# A nanobody against A-type ATP synthase subunit F

The target, A-type ATP synthase subunit F from Archaea: MAKEQVGNIAVVGERALVLGFRLIGVENSFMAEGKKGVEKLLELYKSKKYSLIMASENIKSDMDRKMLDTIETSTNPLVVFIPLPGGKEEESVSELAKRILGVDISG

The starting nanobody (VHH): EVQLVESGGGVVQPGGSLRLSCAASGFSVGYAIVYWYRQAAGIERELIARIVHEDNTFYVDSVKGRFTISRDNSENTMYLQMNSLRAEDTGLYYCAKLDFSDISFLGQIWGQGTLVTVSS

Co-folded model of the target and the binder:
């Protein structure tokens, strides 16, 4: 019913994550891992250009607790940490991205 | 039509419990990123809980340990179990989902809210 258009989406994470989201149309996808991933996430967060930032969950392990608490409680932008698919099941990151974004839910 | 309908609000004493429901239509809750927000009078809506695919959940500190978000895919319904309620939990509670009809541009779809009043 009521939909509020909020803003742009960004992704930050491993190469596979970034390429998967780009494949389904998320152009603001940035490859960065580890401490560089934290730096990029904070850059995107502080830029105020995005309403949703999807970040690899692996980036969390390099964030200090106060920083993580600030990011996870934010409502503008919304920040969501995305787990990468396991290797055994062979789900592609693009399939993961479709599932997370709900684009594979057929009506 | 994509819709979210909250229910289960009411008046409860401090220390009491309520379970809120968010019934979804037009999409599957199992594939959606869903939020619970609350709004006290005169204040902006605040995030209180989030659920992502595969039961990845997040809670703000003020509700952690007291509130539990869950879903029932067979009923296509999200839930917020609220325990140990306090006066400061009084407010209008909304569920919302991220909507990606334009994949590069975020929208949110909201329910109308359900009122929770915690008072003696």
């Amino acid at each position: 019913m009521a939909k509020e258009q909020v803003g742009n989406i960004a992704v930050v994470g491993e190469r596979a994550l970034v390429l998967g989201f780009r494949l389904i149309g998320v152009e603001n996808s940035f490859m960065a891992e580890g401490k560089k991933g934290v730096e990029k996430l904070l850059e995107l967060y502080k830029s105020k250009k995005y309403s949703l930032i999807m970040a690899s969950e692996n980036i969390k392990s390099d964030m200090d607790r106060k920083m993580l608490d600030t990011i996870e409680t934010s409502t503008n932008p919304l920040v969501v940490f995305i787990p990468l698919p396991g290797g055994k099941e062979e789900e592609s990151v693009s399939e993961l991205a479709k599932r997370i974004l709900g684009v594979d839910i057929s009506g | 039509e994509v819709q979210l309908v909250e229910s289960g609000g009411g008046v409860v004493q401090p220390g009491g419990s309520l379970r809120l429901s968010c019934a979804a239509s037009g999409f599957s809750v199992g594939y959606a990123i869903v939020y619970w927000y609350r709004q006290a009078a005169g204040i902006e809506r605040e995030l209180i809980a989030r659920i992502v695919h595969e039961d990845n959940t997040f809670y703000v500190d003020s509700v952690k340990g007291r509130f539990t978000i869950s879903r029932d895919n067979s009923e296509n319904t999200m839930y917020l179990q609220m325990n140990s309620l306090r006066a400061e939990d009084t407010g209008l509670y909304y569920c919302a989902k991220l909507d990606f009809s334009d994949i590069s541009f975020l929208g949110q779809i909201w329910g109308q809210g359900t009122l929770v009043t915690v008072s003696s």

All structures and binding outcomes here are computational estimates, and none has been measured. Residues are numbered sequentially along each chain, without an antibody numbering scheme.

The site combines nonpolar strand residues of the target, including I9, L52 and L78, with helical patches at E72 and T73 and from R99 to L101. At the start, the binder's CDR1 and CDR2 loops meet both strand and helix, while CDR3 also runs along the target's N-terminus. Each round tests one binder mutation against the incumbent, the best design so far.

## Round 1: F100E

By the model's reckoning, F100E binds about as well as the incumbent, which stays. In CDR3, F100 rests against target I9, L52 and L101, whereas glutamate only grazes target V80. The binder also adopts a different pose, so the tie does not show that a charge suits the nonpolar patch where the ring sat.

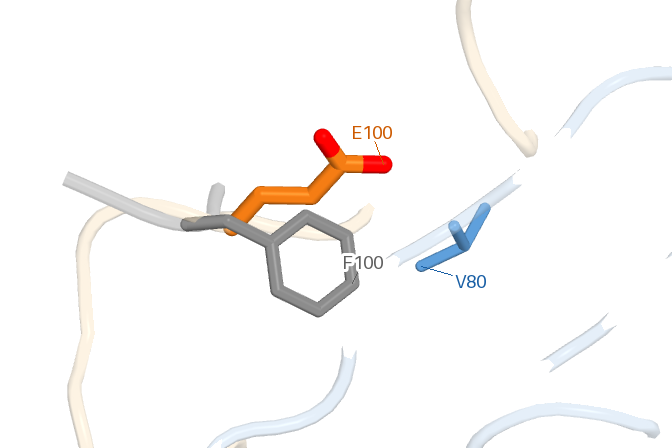
F100E near target V80, with the old binder laid onto the new pose, the old side chain gray, the new one orange and target residues blue. Only one of the repeated predictions is pictured each time, with dashes for its possible hydrogen bonds; the description keeps to bonds found in a majority of the models.

## Round 2: Q108W

Q108W makes predicted binding weaker and is dropped. Q108, in CDR3, shares a main-chain hydrogen bond with target E4, but the tryptophan variant cannot be placed reliably. Tryptophan has the same backbone groups, so its bulk may be the difficulty.

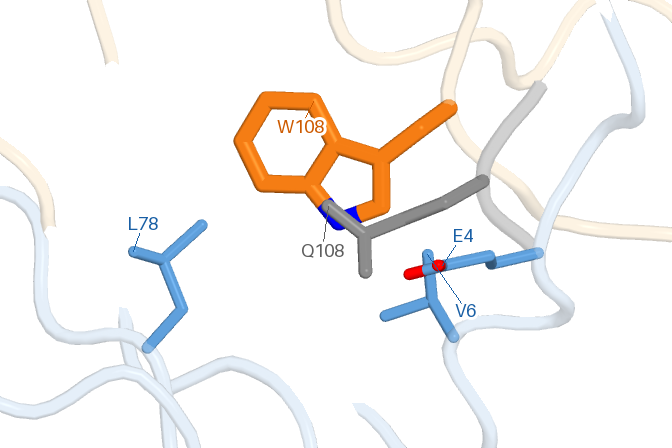
Q108W with target E4, V6 and L78.

## Round 3: I109T

Evaluated computationally, I109T hurts binding, so isoleucine stays. This CDR3 residue lies against target K3, whose side chain is hydrocarbon for most of its length. Threonine is smaller and more polar and may cover it less well, although the variant yields no dependable pose to confirm this.

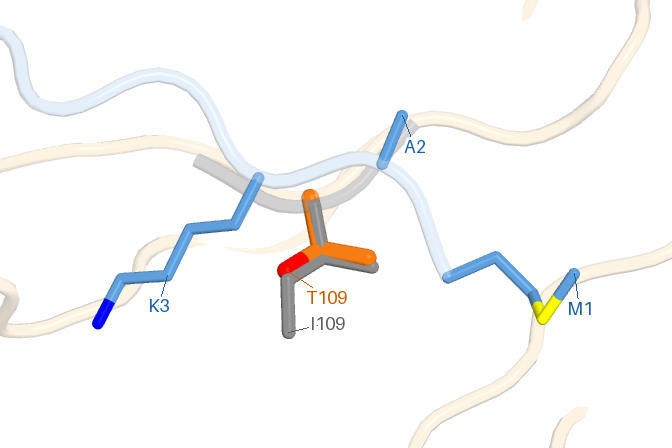
I109T laid onto the earlier design's pose, with target M1, A2 and K3.

## Round 4: H53W

The model rates H53W about level with the incumbent, and histidine is kept. In CDR2, H53 hydrogen-bonds to target R99 and leans on both R99 and I100. Tryptophan instead meets target L96, plausibly trading one useful helix contact for another.

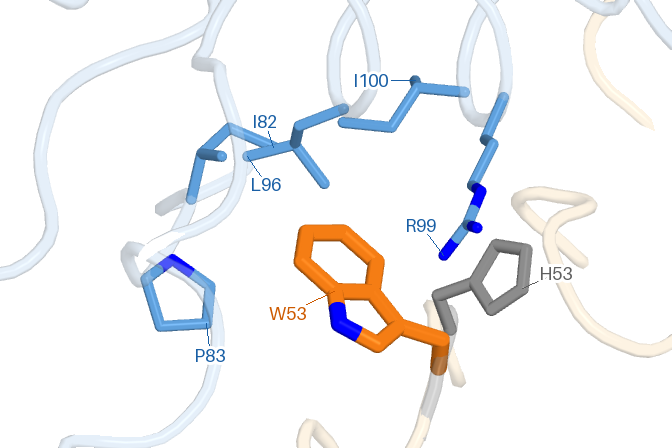
H53W among target I82, P83, L96, R99 and I100.

## Round 5: S104R

S104R makes predicted binding stronger, and the variant becomes the incumbent. At this CDR3 position, serine only brushes target G7, N8, I9 and G25, and arginine just the first three. Elsewhere, binder I33, R50 and H53 gain contacts with target I100, V80 and L96 respectively, while binder D99 stops packing against target K3. The benefit may therefore be indirect, arising as the interface settles.

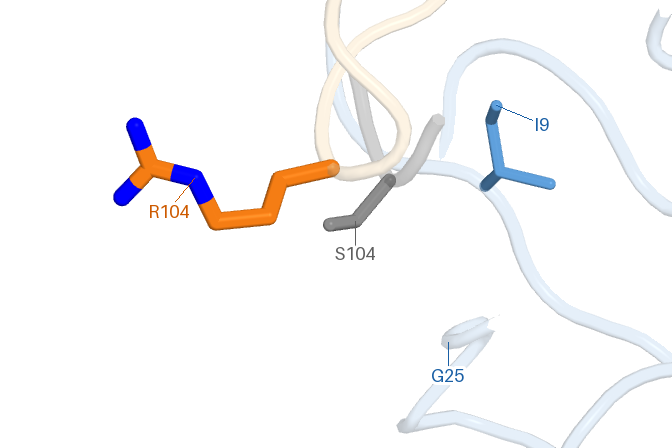
S104R beside target I9 and G25.

## Round 6: F100L

In the calculation, F100L hurts binding and is set aside. Leucine keeps target L101 and reaches target I100, but gives up the strand residues I9 and L52. Binder I103 also loses target V26 and L101, although binder Y31 gains a hydrogen bond to target R99. Leucine is nonpolar, yet seems too short to bridge strand and helix as the ring does.

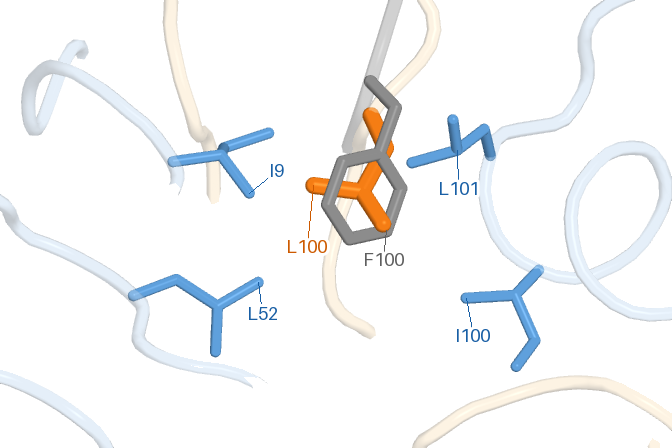
F100L with target I9, L52, I100 and L101.

## Round 7: Y31L

By the model's estimate, Y31L is a far weaker binder, and tyrosine stays. In CDR1, Y31 lies against L96 and R99 of the target helix; with leucine, no reliable complex emerges. A flat aromatic ring can cover both a leucine and an arginine, which a smaller, branched side chain probably cannot.

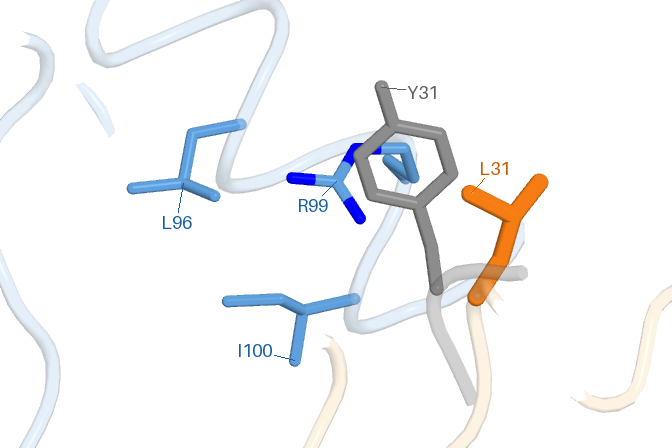
Y31L with target L96, R99 and I100.

## Round 8: D102G

D102G makes computed binding far stronger and is carried forward. Neither residue does much directly at this CDR3 position: aspartate skims target Q5, and glycine target L101 and V103. However, binder Y37 gains target T75, binder V52 gains target P83, and binder F100 gains target M54. In exchange, binder I103 loses target L101, and binder L106 loses target G7 and S51. Glycine permits backbone angles that other residues resist, and may let the loop seat more favorably.

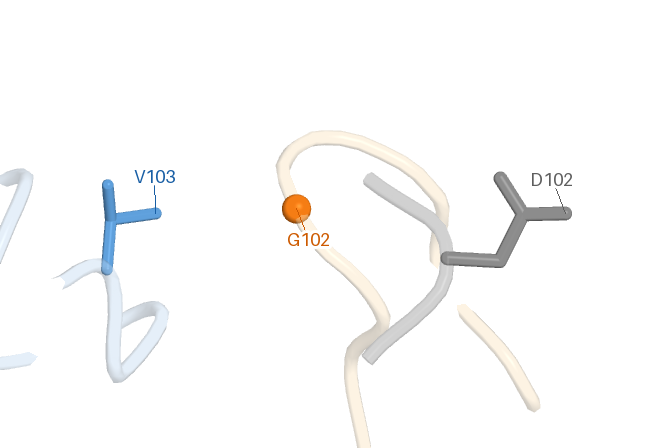
D102G near target V103, with the old binder laid onto the new pose.

## Round 9: G102A

When modelled, G102A hurts binding severely, so glycine remains. Alanine has no persistent target contact, and binder V52 loses target P83. So large a cost for one methyl group suggests that the loop needs glycine's flexibility or small size, and that removing aspartate's charge does not alone explain the previous gain.

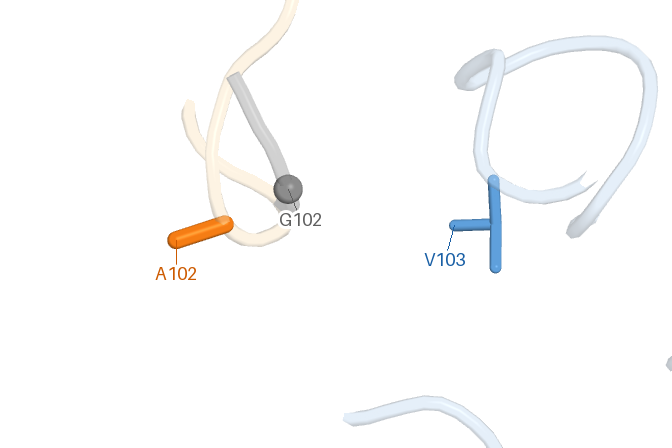
G102A near target V103.

## Round 10: E54D

The E54D variant is predicted to bind about as well as the incumbent and is not adopted. Neither acid holds a steady target contact from this CDR2 position. New interactions appear elsewhere, including a salt bridge from binder D99 to target K3, but bring no clear advantage.

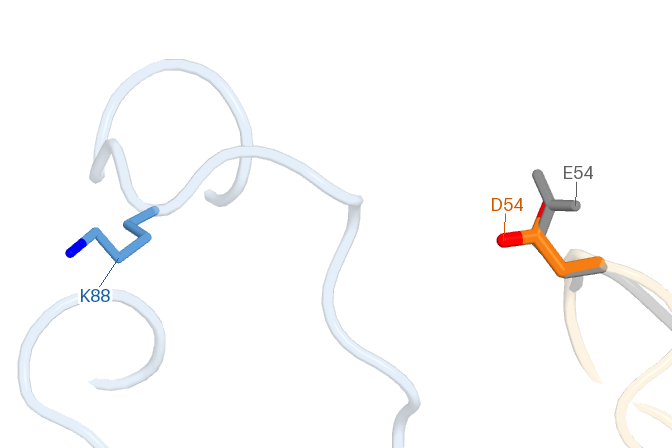
E54D with target K88.

## Round 11: F100V

F100V makes predicted binding far weaker and is rejected. Binder F100 now spans target I9, L52, M54 and L101, of which valine retains only L101. Binder Y37, R50 and H53 lose interactions too. In this pose, the short side chain apparently leaves the nonpolar patch underfilled and loosens the wider interface.

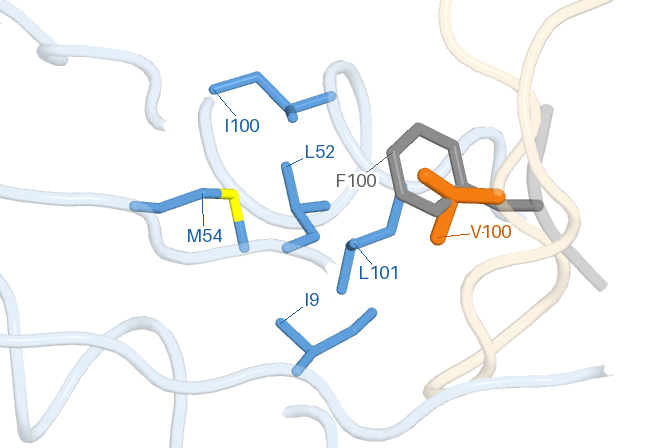
F100V with target I9, L52, M54, I100 and L101.

## Round 12: I33H

Assessed by the model, I33H hurts binding greatly, and isoleucine stays. Both residues reach target V80 and I100 from CDR1. Binder I103 regains target L101, but binder R50 and V52 lose target V80 and P83 respectively. A polar imidazole probably fits poorly between two aliphatic side chains, which offer its nitrogens no hydrogen-bond partner.

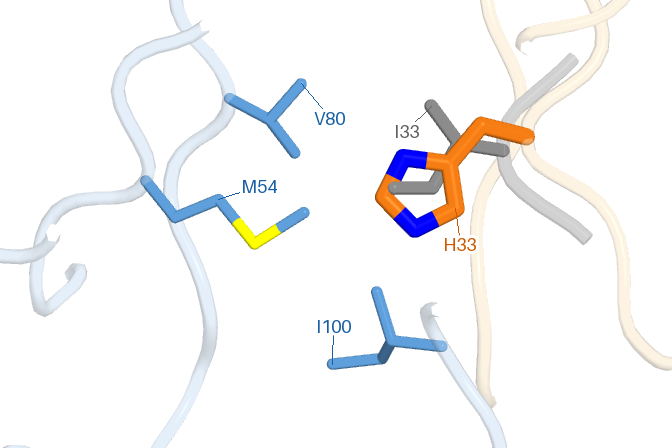
I33H with target M54, V80 and I100.

## Round 13: E54Y

By the model's reckoning, E54Y is a stronger binder, and it becomes the incumbent. Where glutamate has no lasting contact, tyrosine lies against P83 and P85 in a target loop. Binder H53 also gains target I82, and binder I103 recovers target L101. Aromatic faces pair well with proline rings, a likely source of the gain.

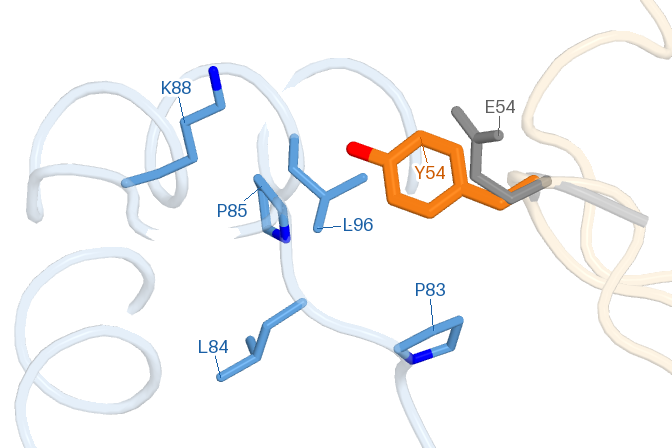
E54Y with target P83, L84, P85, K88 and L96.

## Round 14: G102I

G102I makes modelled binding far weaker, and glycine is retained. Its faint contact with target L101 and V103 disappears, and isoleucine establishes nothing stable instead. Acidic, small and bulky side chains all fare poorly here, which points to a constraint on the shape of CDR3.

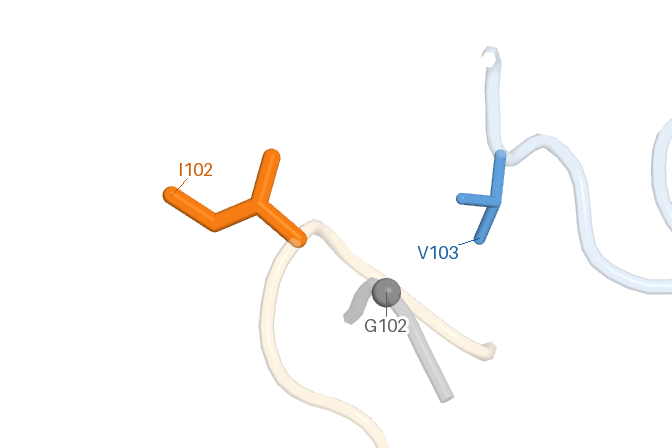
G102I near target V103.

## Round 15: R104N

In the calculation, R104N neither clearly helps nor hurts binding, so arginine stays. R104 now rests on target Q5. Asparagine instead hydrogen-bonds to the target backbone at I9, G25 and E27 and lies against V26 and E27. Losses elsewhere, such as binder I33 leaving target I100, may offset this, as may the cost of stripping water from polar groups.

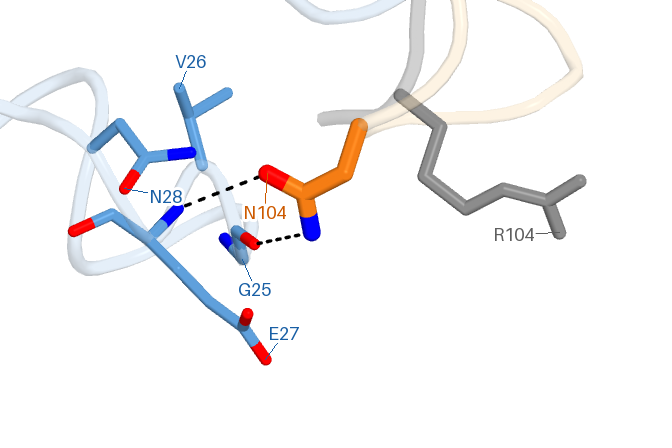
R104N with target G25, V26, E27 and N28, the old binder laid onto the new pose.

## Round 16: Y54M

The model judges Y54M a weaker binder than the incumbent, which keeps its tyrosine. Both side chains touch target P83 and P85, so the contacts alone do not explain the loss. A flexible methionine may simply match the prolines less well than a rigid ring does.

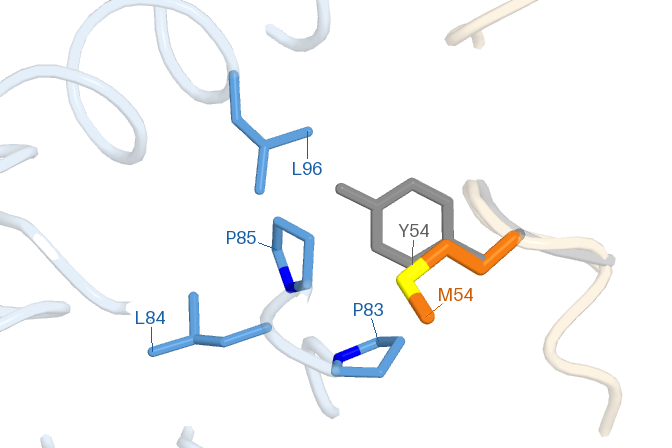
Y54M with target P83, L84, P85 and L96.

## Round 17: L106M

L106M leaves predicted binding much the same and is not kept. Either residue meets target V6 from CDR3, although with methionine binder I103 loses target L101. The two similarly sized nonpolar side chains appear interchangeable here.

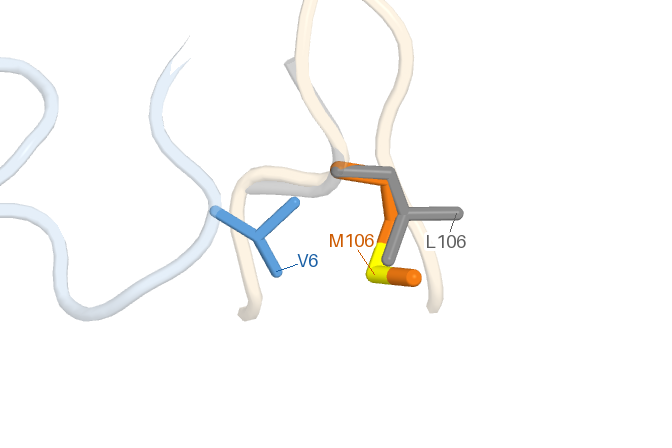
L106M beside target V6.

## Round 18: I103L

Evaluated computationally, I103L has little effect on binding, and the incumbent stands. In CDR3, isoleucine touches target G25, V26 and L101, while leucine keeps only G25. The two lost contacts seem to contribute little.

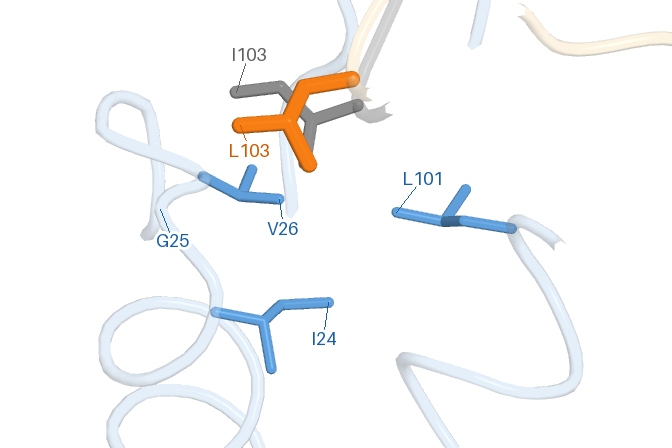
I103L with target I24, G25, V26 and L101.

## Round 19: L106R

By the model's estimate, L106R binds about as well as the incumbent, which again stays. Leucine's packing against target V6 gives way to glancing contacts along target K3 to V6. Tolerance of both methionine and arginine suggests a peripheral position where a charge can remain in water.

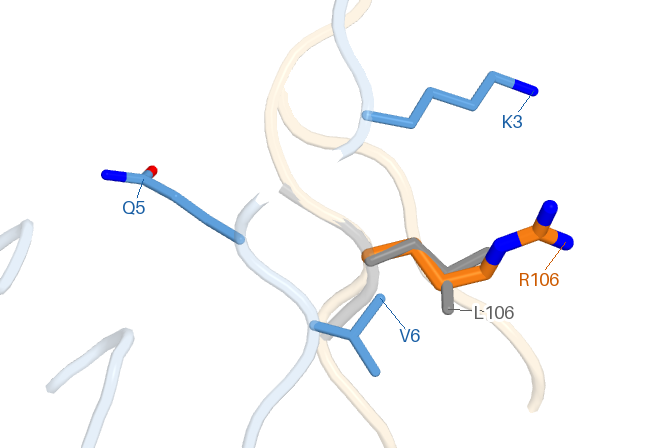
L106R with target K3, Q5 and V6.

## The resulting design

The best design carries S104R, D102G and E54Y, and is predicted to bind far more strongly than the start, with a confidently modelled interface.

Its sequence: EVQLVESGGGVVQPGGSLRLSCAASGFSVGYAIVYWYRQAAGIERELIARIVHYDNTFYVDSVKGRFTISRDNSENTMYLQMNSLRAEDTGLYYCAKLDFSGIRFLGQIWGQGTLVTVSS

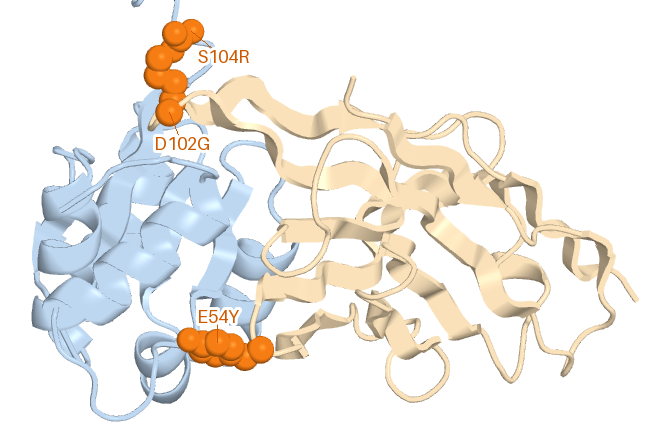
The whole final complex, with the target pale blue, the binder pale orange and the side chains that differ from the start as orange spheres.

## What this target wants from a binder

The predictions favor nonpolar coverage of the target's strands and the adjoining helix. In the final pose, binder position 100 is best served by phenylalanine, bridging target I9, L52, M54 and L101, and position 33 by an aliphatic residue against target V80 and I100. Tyrosine is preferred at binder position 31, against target L96 and R99, and at position 54, against target P83 and P85.

Within CDR3, the predictions strongly favor glycine at 102, probably for the loop shape it allows. Arginine outperforms serine at 104, and asparagine does about as well as arginine, so a positive charge seems unnecessary. Position 103 accepts leucine, and 106 accepts methionine or arginine.

The changes to avoid in the binder are smaller aliphatic residues at 31 and 100, histidine at 33, an acid or methionine at 54, and any of the tested side chains at 102. Q108W and I109T are also disfavored, though they were tried only on the starting design. Extra hydrogen bonds or salt bridges near the target's N-terminus do not by themselves promise stronger predicted binding.